# Reshaping a minibinder against a bacterial oxidoreductase

The target is a Gfo/Idh/MocA family oxidoreductase from Alphaproteobacteria, or possibly one domain of it. Its binding site is built mostly from helices and loops, with aromatic side chains scattered among charged ones.

Target sequence: MQDNIVRWGILGTGGIVGDFLDGASGSATGKVAAISARARARAWLASEFPGLDIYEGYDSLLSLPEVDAIYIATPHPFHAEWAIKAAQAGKHVLCEKPAGMNAAEVEAMIAAASYSGTFLGEAYMYRLHPITAFILDLLDAGKIGQLRMIRSSFGFAMPERNTQHRLFDPALGGGAILDVGGYPMSIARLLAGHAEGREGIEPVSIDGQLRRGPTGVDEIATATAIFSNGIIAQLSASITLGQDNVLQLVGTGGRLEVDAFWYGSGKQGGTAHIRFTPPEGQTELIPFTEERNVYSFQFEAANEAILAGRENFESPGMTHTDSLANARALDRWIAGARHVEPPLF

The starting binder is a helical miniprotein of 93 residues: PFRRLRHLMSGESEDGIRLMESLLEAYEEVPDEHRAAMDELLEALADPSKLDEFDRRNAALRERFRDSPEVQRLLQAAEQVAELIRAIQARAQ

Predicted structure:
């Protein structure tokens, strides 16, 4: 790698690709030079990113000696295949969440990275945002005493149920749990593990419910997760129902609440207010300011890991153990959820 | 215009990402011979001072291309983006 800069290629043209490119802009540790996309995407990519080399077919990027790392933004079912192929070609990988369709795929991806000696990271961006570390520092300082309960949601509502959209297509890995359920599950696992000085841990039980839409994907899903240390998490995910996405931590010494948690202090930066409510007394607002684009932190963290020769993010980033545990938890949520039927009238 | 649209919708990050994905997928399906007209429409959409012009253009293009399902899907996705932008502007006041 010349000048200690990681050179990136992108596989796919999912909606997140523009956000990834915005986060990489101006980085001192990496640059994006190429994208592999379908021919149909060429016009808008050339319009939006005129300096980006555009290739057809994903294999062409994997053979380029000037590309060190691959960002995978394909539909969900193709993540594992292309992450494994990239590792086998000696390329480092940042893979969009969920890393695989299930734990078996994630395990195969990790094995390929380990065999090849390459980096593999799962792009749960919020894990690398400074607000996440700040929340962990507040817990370490005893701000709410001992953590007992976590509430977390990731919900949005597509303005239309377009059955051609990947979110509603079972064959493309659609559904609320696969698309966004990993976020509440992963933060609950991180916080429960942190209470014991560990990385994200797997729940000992998951009891969930889901509601399917007309295409058969789950559109709304909930879970109660119980951890071995007694922490209880109440989780929800939705793709047809908007939610406030507040992260709430409840402890013996009060509670912390963070509105719209997944984007830190704002997608383009700003100030967030963490609400601390003691057992008695008024809520205190704790300001947290970060002015950088929220996607820059995972890009920098991936570059740092690659330049250091690591195969993982460091916690609170998703480590291989953490990603596998999250995938196992999502498998259990999906397999065990009771199906909720609408009332008859 | 797509980068500007992402920025305009950044106040509704969940909805904005998914709407942007829908818009790009619809745009990719539009036949090449129609792309210039769609680009002009999207330039108007990406400028909040031109949303009334966008509405007029969108209505005219719906009639002009009523026999093209690909164009109709793009026009519908663009209208949904306009609705979100208007909602974001209304909350800022």
């Amino acid at each position: 790698m010349q000048d200690n800069i990681v050179r990136w290629g992108i596989l796919g043209t999912g909606g997140i690709v523009g956000d990834f490119l915005d986060g990489a802009s101006g980085s001192a540790t990496g640059k994006v030079a190429a994208i592999s996309a379908r021919a149909r995407a060429r016009a808008w990519l050339a319009s939006e990113f005129p300096g980006l080399d555009i290739y057809e077919g994903y294999d062409s990027l994997l053979s380029l000696p000037e590309v060190d790392a691959i960002y995978i933004a394909t539909p969900h079912p193709f993540h594992a295949e292309w992450a494994i192929k990239a590792a086998q070609a000696g390329k480092h990988v940042l893979c969009e969440k969920p890393a695989g369709m299930n734990a078996a795929e994630v395990e195969a991806m990790i094995a390929a990275a380990s065999y090849s000696g390459t980096f593999l990271g799962e792009a749960y961006m919020y894990r690398l945002h400074p607000i996440t570390a700040f929340i962990l520092d507040l817990l370490d300082a005893g701000k709410i005493g001992q953590l007992r309960m976590i509430r977390s949601s990731f919900g949005f509502a597509m303005p239309e149920r377009n059955t051609q959209h990947r979110l509603f297509d079972p064959a493309l890995g659609g559904g609320a749990i696969l698309d966004v359920g990993g976020y509440p599950m992963s933060i609950a696992r991180l916080l429960a593990g942190h209470a014991e000085g560990r990385e994200g841990i797997e729940p000992v039980s998951i009891d969930g419910q889901l509601r399917r839409g007309p295409t058969g994907v789950d559109e709304i899903a909930t879970a109660t997760a119980i951890f071995s240390n007694g922490i209880i998490a109440q989780l929800s995910a939705s793709i047809t129902l908007g939610q406030d996405n507040v992260l709430q931590l409840v402890g013996t010494g009060g509670r912390l609440e963070v509105d719209a948690f997944w984007y830190g202090s704002g997608k383009q930066g700003g100030t967030a207010h963490i609400r601390f409510t003691p057992p008695e007394g008024q809520t205190e607002l704790i300001p947290f300011t970060e002015e950088r684009n929220v996607y820059s932190f995972q890009f920098e963290a991936a570059n740092e890991a690659i330049l250091a020769g690591r195969e993982n993010f460091e916690s609170p980033g998703m480590t291989h153990t953490d990603s596998l545990a999250n995938a196992r938890a999502l498998d259990r949520w999906i397999a065990g959820a009771r199906h909720v039927e609408p009332p008859l009238f | 215009p797509f980068r500007r649209l992402r920025h305009l919708m950044s106040g509704e990050s969940e909805d904005g990402i998914r709407l942007m994905e829908s818009l790009l997928e619809a745009y990719e399906e539009v036949p090449d011979e129609h792309r210039a007209a769609m680009d002009e429409l999207l330039e108007a959409l990406a400028d909040p001072s031109k949303l009334d012009e966008f509405d007029r253009r969108n209505a005219a293009l719906r009639e002009r291309f009523r026999d093209s399902p690909e164009v109709q899907r793009l026009l519908q996705a663009a209208e949904q983006v306009a609705e979100l932008i208007r909602a974001i502007q209304a909350r800022a006041q």

All structures and binding effects here are computed predictions, not measurements. Each design modifies the working design, meaning the best so far, and is compared with it.

## 1. Ser10 to Asp, Arg18 to Tyr

The variant with Ser10 to Asp and Arg18 to Tyr is predicted to bind far better. On binder helix 2, Arg18 pairs with the target's Asp179 but sits near its positive Lys97 and Arg166. Tyrosine lies against the same target residues, Phe156, Met158 and Leu167, and hydrogen-bonds to Asp179 without that repulsion.

In the binder's preceding loop, Ser10 simply touches the target's Lys267. Aspartate adds a salt bridge to it and a hydrogen bond to neighbouring Gln268, though it approaches the target's negative Asp19. Either change could drive the gain, and both carry forward.

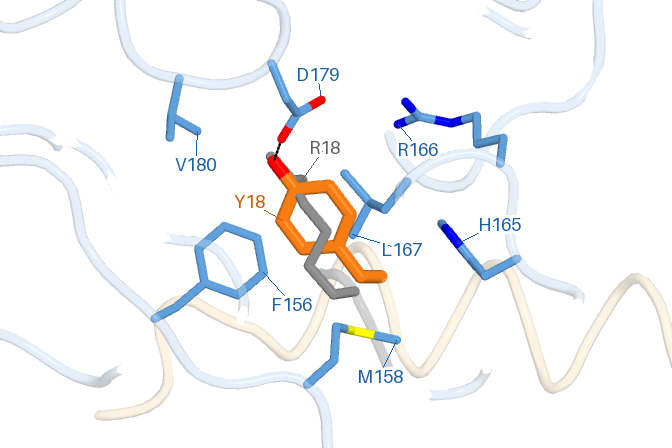
Arg18 to Tyr, with the old side chain gray, the new one orange and target residues blue, including Phe156, Arg166 and Asp179. These views use one predicted model apiece and draw its polar contacts as dashes; the text goes by what most predictions agree on, which may be fewer bonds.

## 2. Arg3 to Tyr, Tyr27 to Trp

With Arg3 to Tyr and Tyr27 to Trp, the modelled complex weakens sharply. Arg3, on binder helix 1, rests against the target's Glu48 and Phe49, whereas tyrosine keeps only a backbone hydrogen bond to Glu48. On helix 2, Trp27 meets the target's Trp44 as Tyr27 does. The binder's Asp10 and Glu28 also lose salt bridges, so the damage may be partly indirect. Neither change is kept.

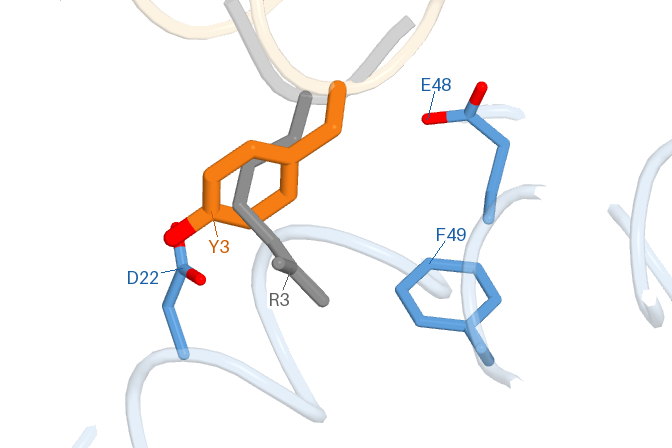
Arg3 to Tyr beside the target's Asp22, Glu48 and Phe49.

## 3. Tyr18 to Phe, Glu29 to Leu

For Tyr18 to Phe with Glu29 to Leu, predicted binding is much lower. The model cannot place this binder reliably, leaving no new contacts to read. Phenylalanine lacks the hydroxyl that bonds to the target's Asp179, and leucine, farther along helix 2, cannot replace Glu29's salt bridge to the target's Arg40. Either loss could matter, and the working design stands.

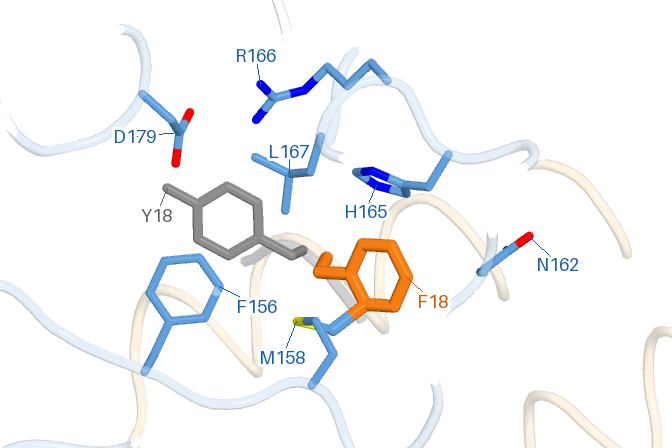
Tyr18 to Phe among the target's Phe156, Met158, Leu167 and Asp179.

## 4. Tyr27 to Leu, Glu29 to Gln

In predicted binding, Tyr27 to Leu and Glu29 to Gln make the binder inferior to the working design. Leucine loses the tyrosine's hold on the target's Trp44, and neutral glutamine only grazes the target's Arg40 where glutamate forms a salt bridge. The lost ring, the lost charge or both may be responsible. Both changes are dropped.

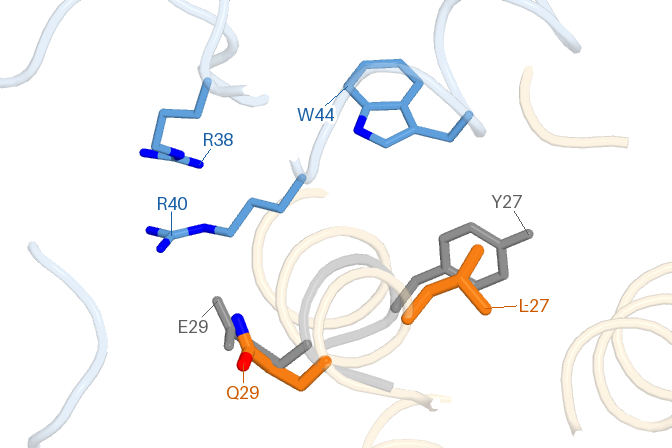
Tyr27 to Leu and Glu29 to Gln near the target's Arg38, Arg40 and Trp44.

## 5. Asp15 to Leu, Gln80 to Asp

The computed interaction gains strength with Asp15 to Leu and Gln80 to Asp. On binder helix 2, Asp15 touches the target's Phe156, while leucine also reaches Met158, plausibly a better match for these greasy side chains. On helix 5, Asp80 touches the target's Pro159 just as glutamine does. The binder's Arg3 also gains a salt bridge to the target's Asp22. The changes join the working design together, their contributions unseparated.

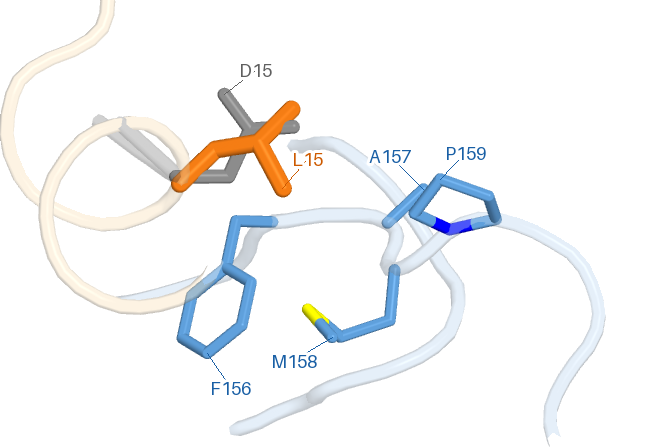
Asp15 to Leu beside the target's Phe156 and Met158.

## 6. Leu24 to Tyr, Glu28 to Tyr

The variant carrying Leu24 to Tyr and Glu28 to Tyr is expected to bind worse. Both helix 2 positions still touch the target's Trp44, but Tyr28 gives up glutamate's hydrogen bond to that residue and its contact with nearby Arg40. Those losses may outweigh polar contacts gained elsewhere. The pair is set aside.

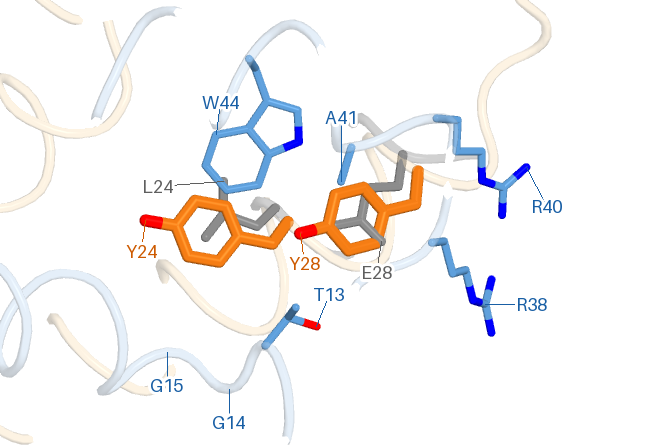
Leu24 to Tyr and Glu28 to Tyr around the target's Arg40, Ala41 and Trp44.

## 7. His7 to Ser, Leu24 to Trp

Owing to His7 to Ser and Leu24 to Trp, the predicted complex weakens. On binder helix 1, the short serine loses histidine's hydrogen bond to the target's Asp22. Trp24 keeps leucine's contact with the target's Trp44, but the binder's Glu28 loses its hydrogen bond there, perhaps because the large ring disturbs its neighbours. Neither change stays.

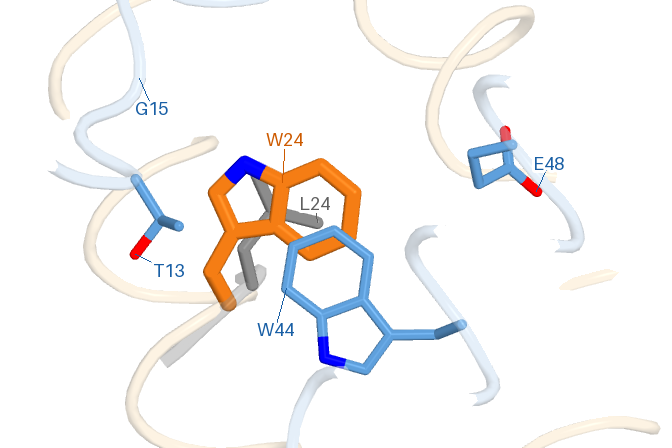
Leu24 to Trp near the target's Gly15, Trp44 and Glu48.

## 8. Pro1 to Leu, Leu15 to Phe

For Pro1 to Leu with Leu15 to Phe, computed binding is lower. The binder's first residue only brushes the target's Glu48 in either form. Phe15 retains contact with the target's Phe156 but loses Met158, making it the likelier cause: a rigid ring may fit less well than branched leucine. The working design is unchanged.

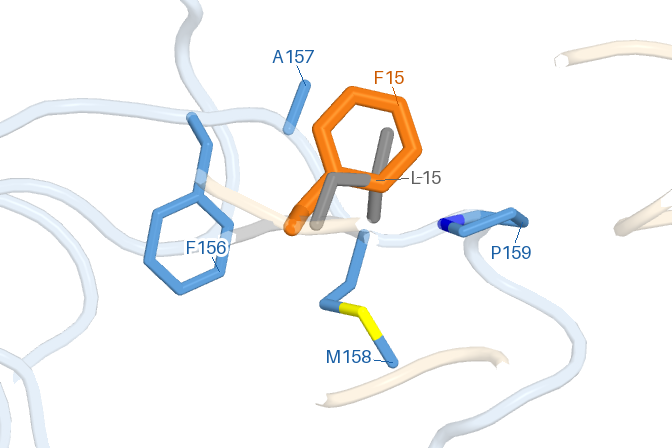
Leu15 to Phe alongside the target's Phe156 and Met158.

## 9. Leu15 to Arg, Asp80 to Glu

In modelled binding, Leu15 to Arg and Asp80 to Glu leave the binder on par with the working design. Arg15 stays against the target's Phe156 and trades Met158 for a hydrogen bond to the backbone of Ala157. Glu80 still touches the target's Pro159 and adds a salt bridge to Arg161. Gains and losses may cancel, and the pair is not adopted.

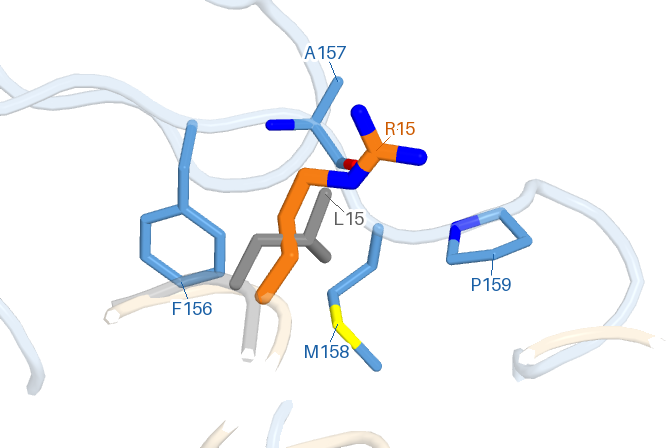
Leu15 to Arg with the target's Phe156, Ala157 and Met158.

## 10. Arg35 to Glu, Arg73 to Leu

The predicted interaction keeps about the same strength with Arg35 to Glu and Arg73 to Leu. Arg35, on binder helix 3, skims the target's Ala43, and glutamate makes no lasting contact. Position 73, on helix 5, has no stable partner before or after. Both seem peripheral, and the arginines remain.

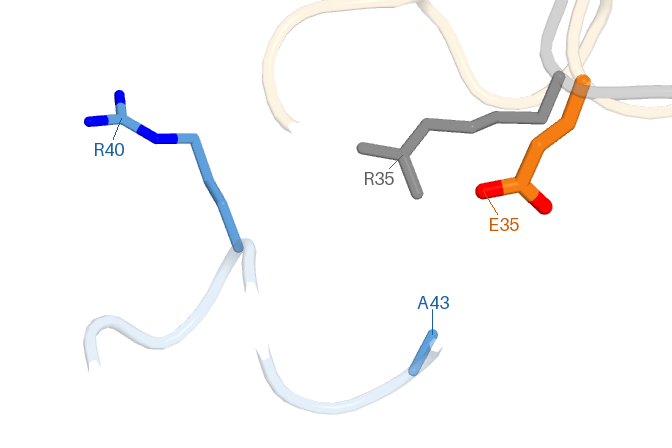
Arg35 to Glu with the target's Arg40 and Ala43.

## 11. Arg3 to Asn, Leu24 to Phe

The variant with Arg3 to Asn and Leu24 to Phe is predicted to bind about equally well. Asn3 gives up the salt bridge to the target's Asp22, but adds hydrogen bonding to its Glu48 and contact with Phe49, which may compensate. Phe24 meets the target's Trp44 as leucine does, so a ring here is not necessarily harmful. Neither change carries forward.

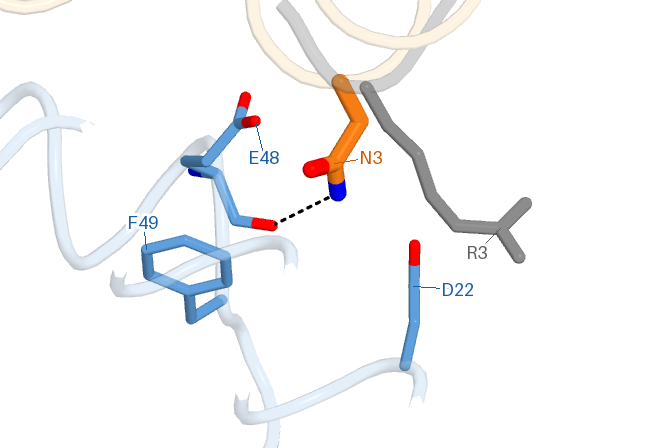
Arg3 to Asn near the target's Asp22, Glu48 and Phe49.

## 12. Arg3 to Lys, Arg35 to Phe

With Arg3 to Lys and Arg35 to Phe, the modelled complex holds about as well as before. Lys3 keeps the backbone hydrogen bond to the target's Glu48 but loses the bridge to Asp22, and Phe35 loses arginine's faint touch on the target's Ala43. The binder's Glu29 also loses its bridge to the target's Arg40, suggesting that neither salt bridge is essential. The working design stands.

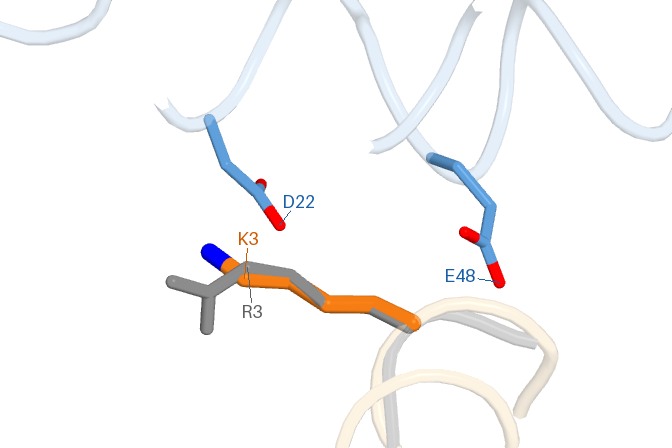
Arg3 to Lys beside the target's Asp22 and Glu48.

## 13. Ser13 to Pro, Glu14 to Gln

For Ser13 to Pro with Glu14 to Gln, predicted binding is higher. Position 13 lies at the start of binder helix 2, where proline is usually comfortable. It keeps serine's contact with the target's Tyr263 and adds Lys267.

Gln14, like glutamate, lies against the target's Phe154 and Phe156 and hydrogen-bonds to Tyr263, but it puts no negative charge near the target's Asp179. Added contact and reduced repulsion may both help. Both changes are kept.

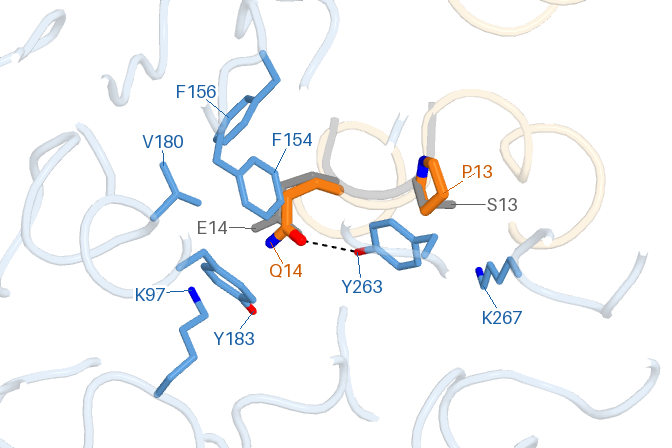
Ser13 to Pro and Glu14 to Gln among the target's Phe154, Phe156, Tyr263 and Lys267.

## 14. Phe2 to Lys, Glu21 to His

In computed binding, Phe2 to Lys and Glu21 to His put the binder behind the working design. On helix 2, Glu21 forms a salt bridge with the target's Arg166 and a hydrogen bond with His165, while histidine retains only the contact with the target's Gly14. On helix 1, Lys2 still touches the target's Trp44 and Glu48 but loses a backbone hydrogen bond to the latter. Either change could contribute, and both are dropped.

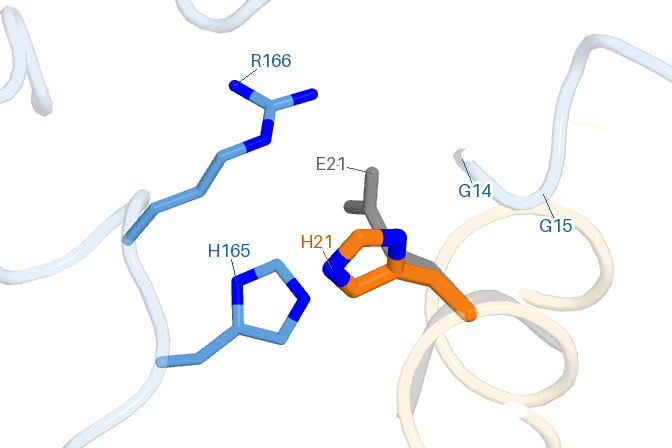
Glu21 to His near the target's Gly14, His165 and Arg166.

## 15. Glu21 to Ala, Glu83 to Tyr

The predicted interaction loses a great deal of strength with Glu21 to Ala and Glu83 to Tyr. Ala21 scarcely reaches the target's Gly14 and loses His165 and Arg166. On binder helix 5, Tyr83 exchanges a salt bridge to the target's Arg161 for contact with Pro159. Taking acidic partners from both arginines plausibly explains the drop. Neither change is kept.

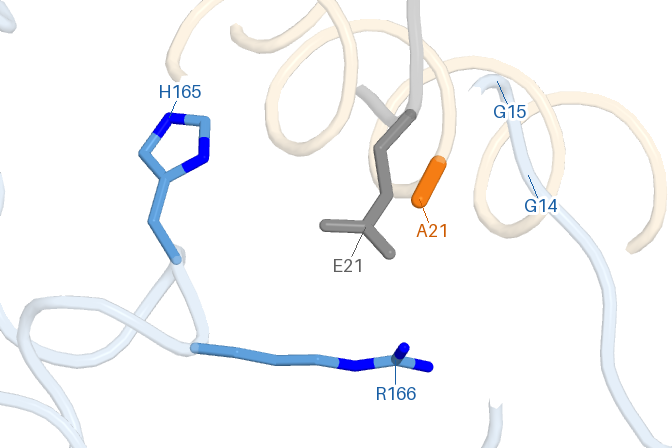
Glu21 to Ala with the target's Gly14, His165 and Arg166.

## What this target wants

Design 13 is the best overall, with predicted binding far better than the start. It combines Ser10 to Asp, Ser13 to Pro, Glu14 to Gln, Asp15 to Leu, Arg18 to Tyr and Gln80 to Asp.

Final sequence: PFRRLRHLMDGEPQLGIYLMESLLEAYEEVPDEHRAAMDELLEALADPSKLDEFDRRNAALRERFRDSPEVQRLLQAAEDVAELIRAIQARAQ

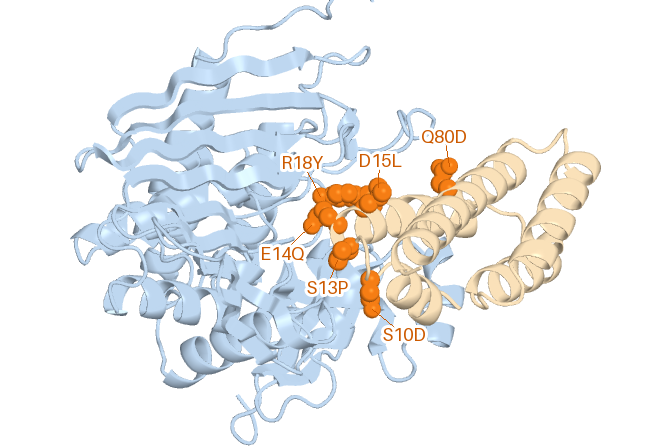
The final complex, with the target pale blue, the binder pale orange and side chains that differ from the start as orange spheres.

Because the changes come in pairs, preferences at single positions are inferences. Binder helix 2 carries most of the interface. There the predictions favor tyrosine at 18, offering a ring to the target's hydrophobic patch and a hydroxyl to its Asp179. They also favor proline at 13, a neutral amide at 14 and leucine at 15, though arginine at 15 appears tolerable alongside Glu80.

Acidic side chains are favored at binder positions 10, 21 and 83, facing the target's Lys267, Arg166 and Arg161, and either acid serves at 80. Around the target's Trp44, the favored set is the binder's Phe2, Leu24, Tyr27 and Glu28, with phenylalanine also plausible at 24. Binder positions 35 and 73 look permissive, and 3 accepts asparagine or lysine.

The predictions argue against placing like charges together, removing the hydroxyl at 18 or stripping the acid from 21. They also discourage assuming that larger rings fit better: designs with tyrosine at 3, 24 or 28, tryptophan at 24 or 27, or phenylalanine at 15 all fall behind.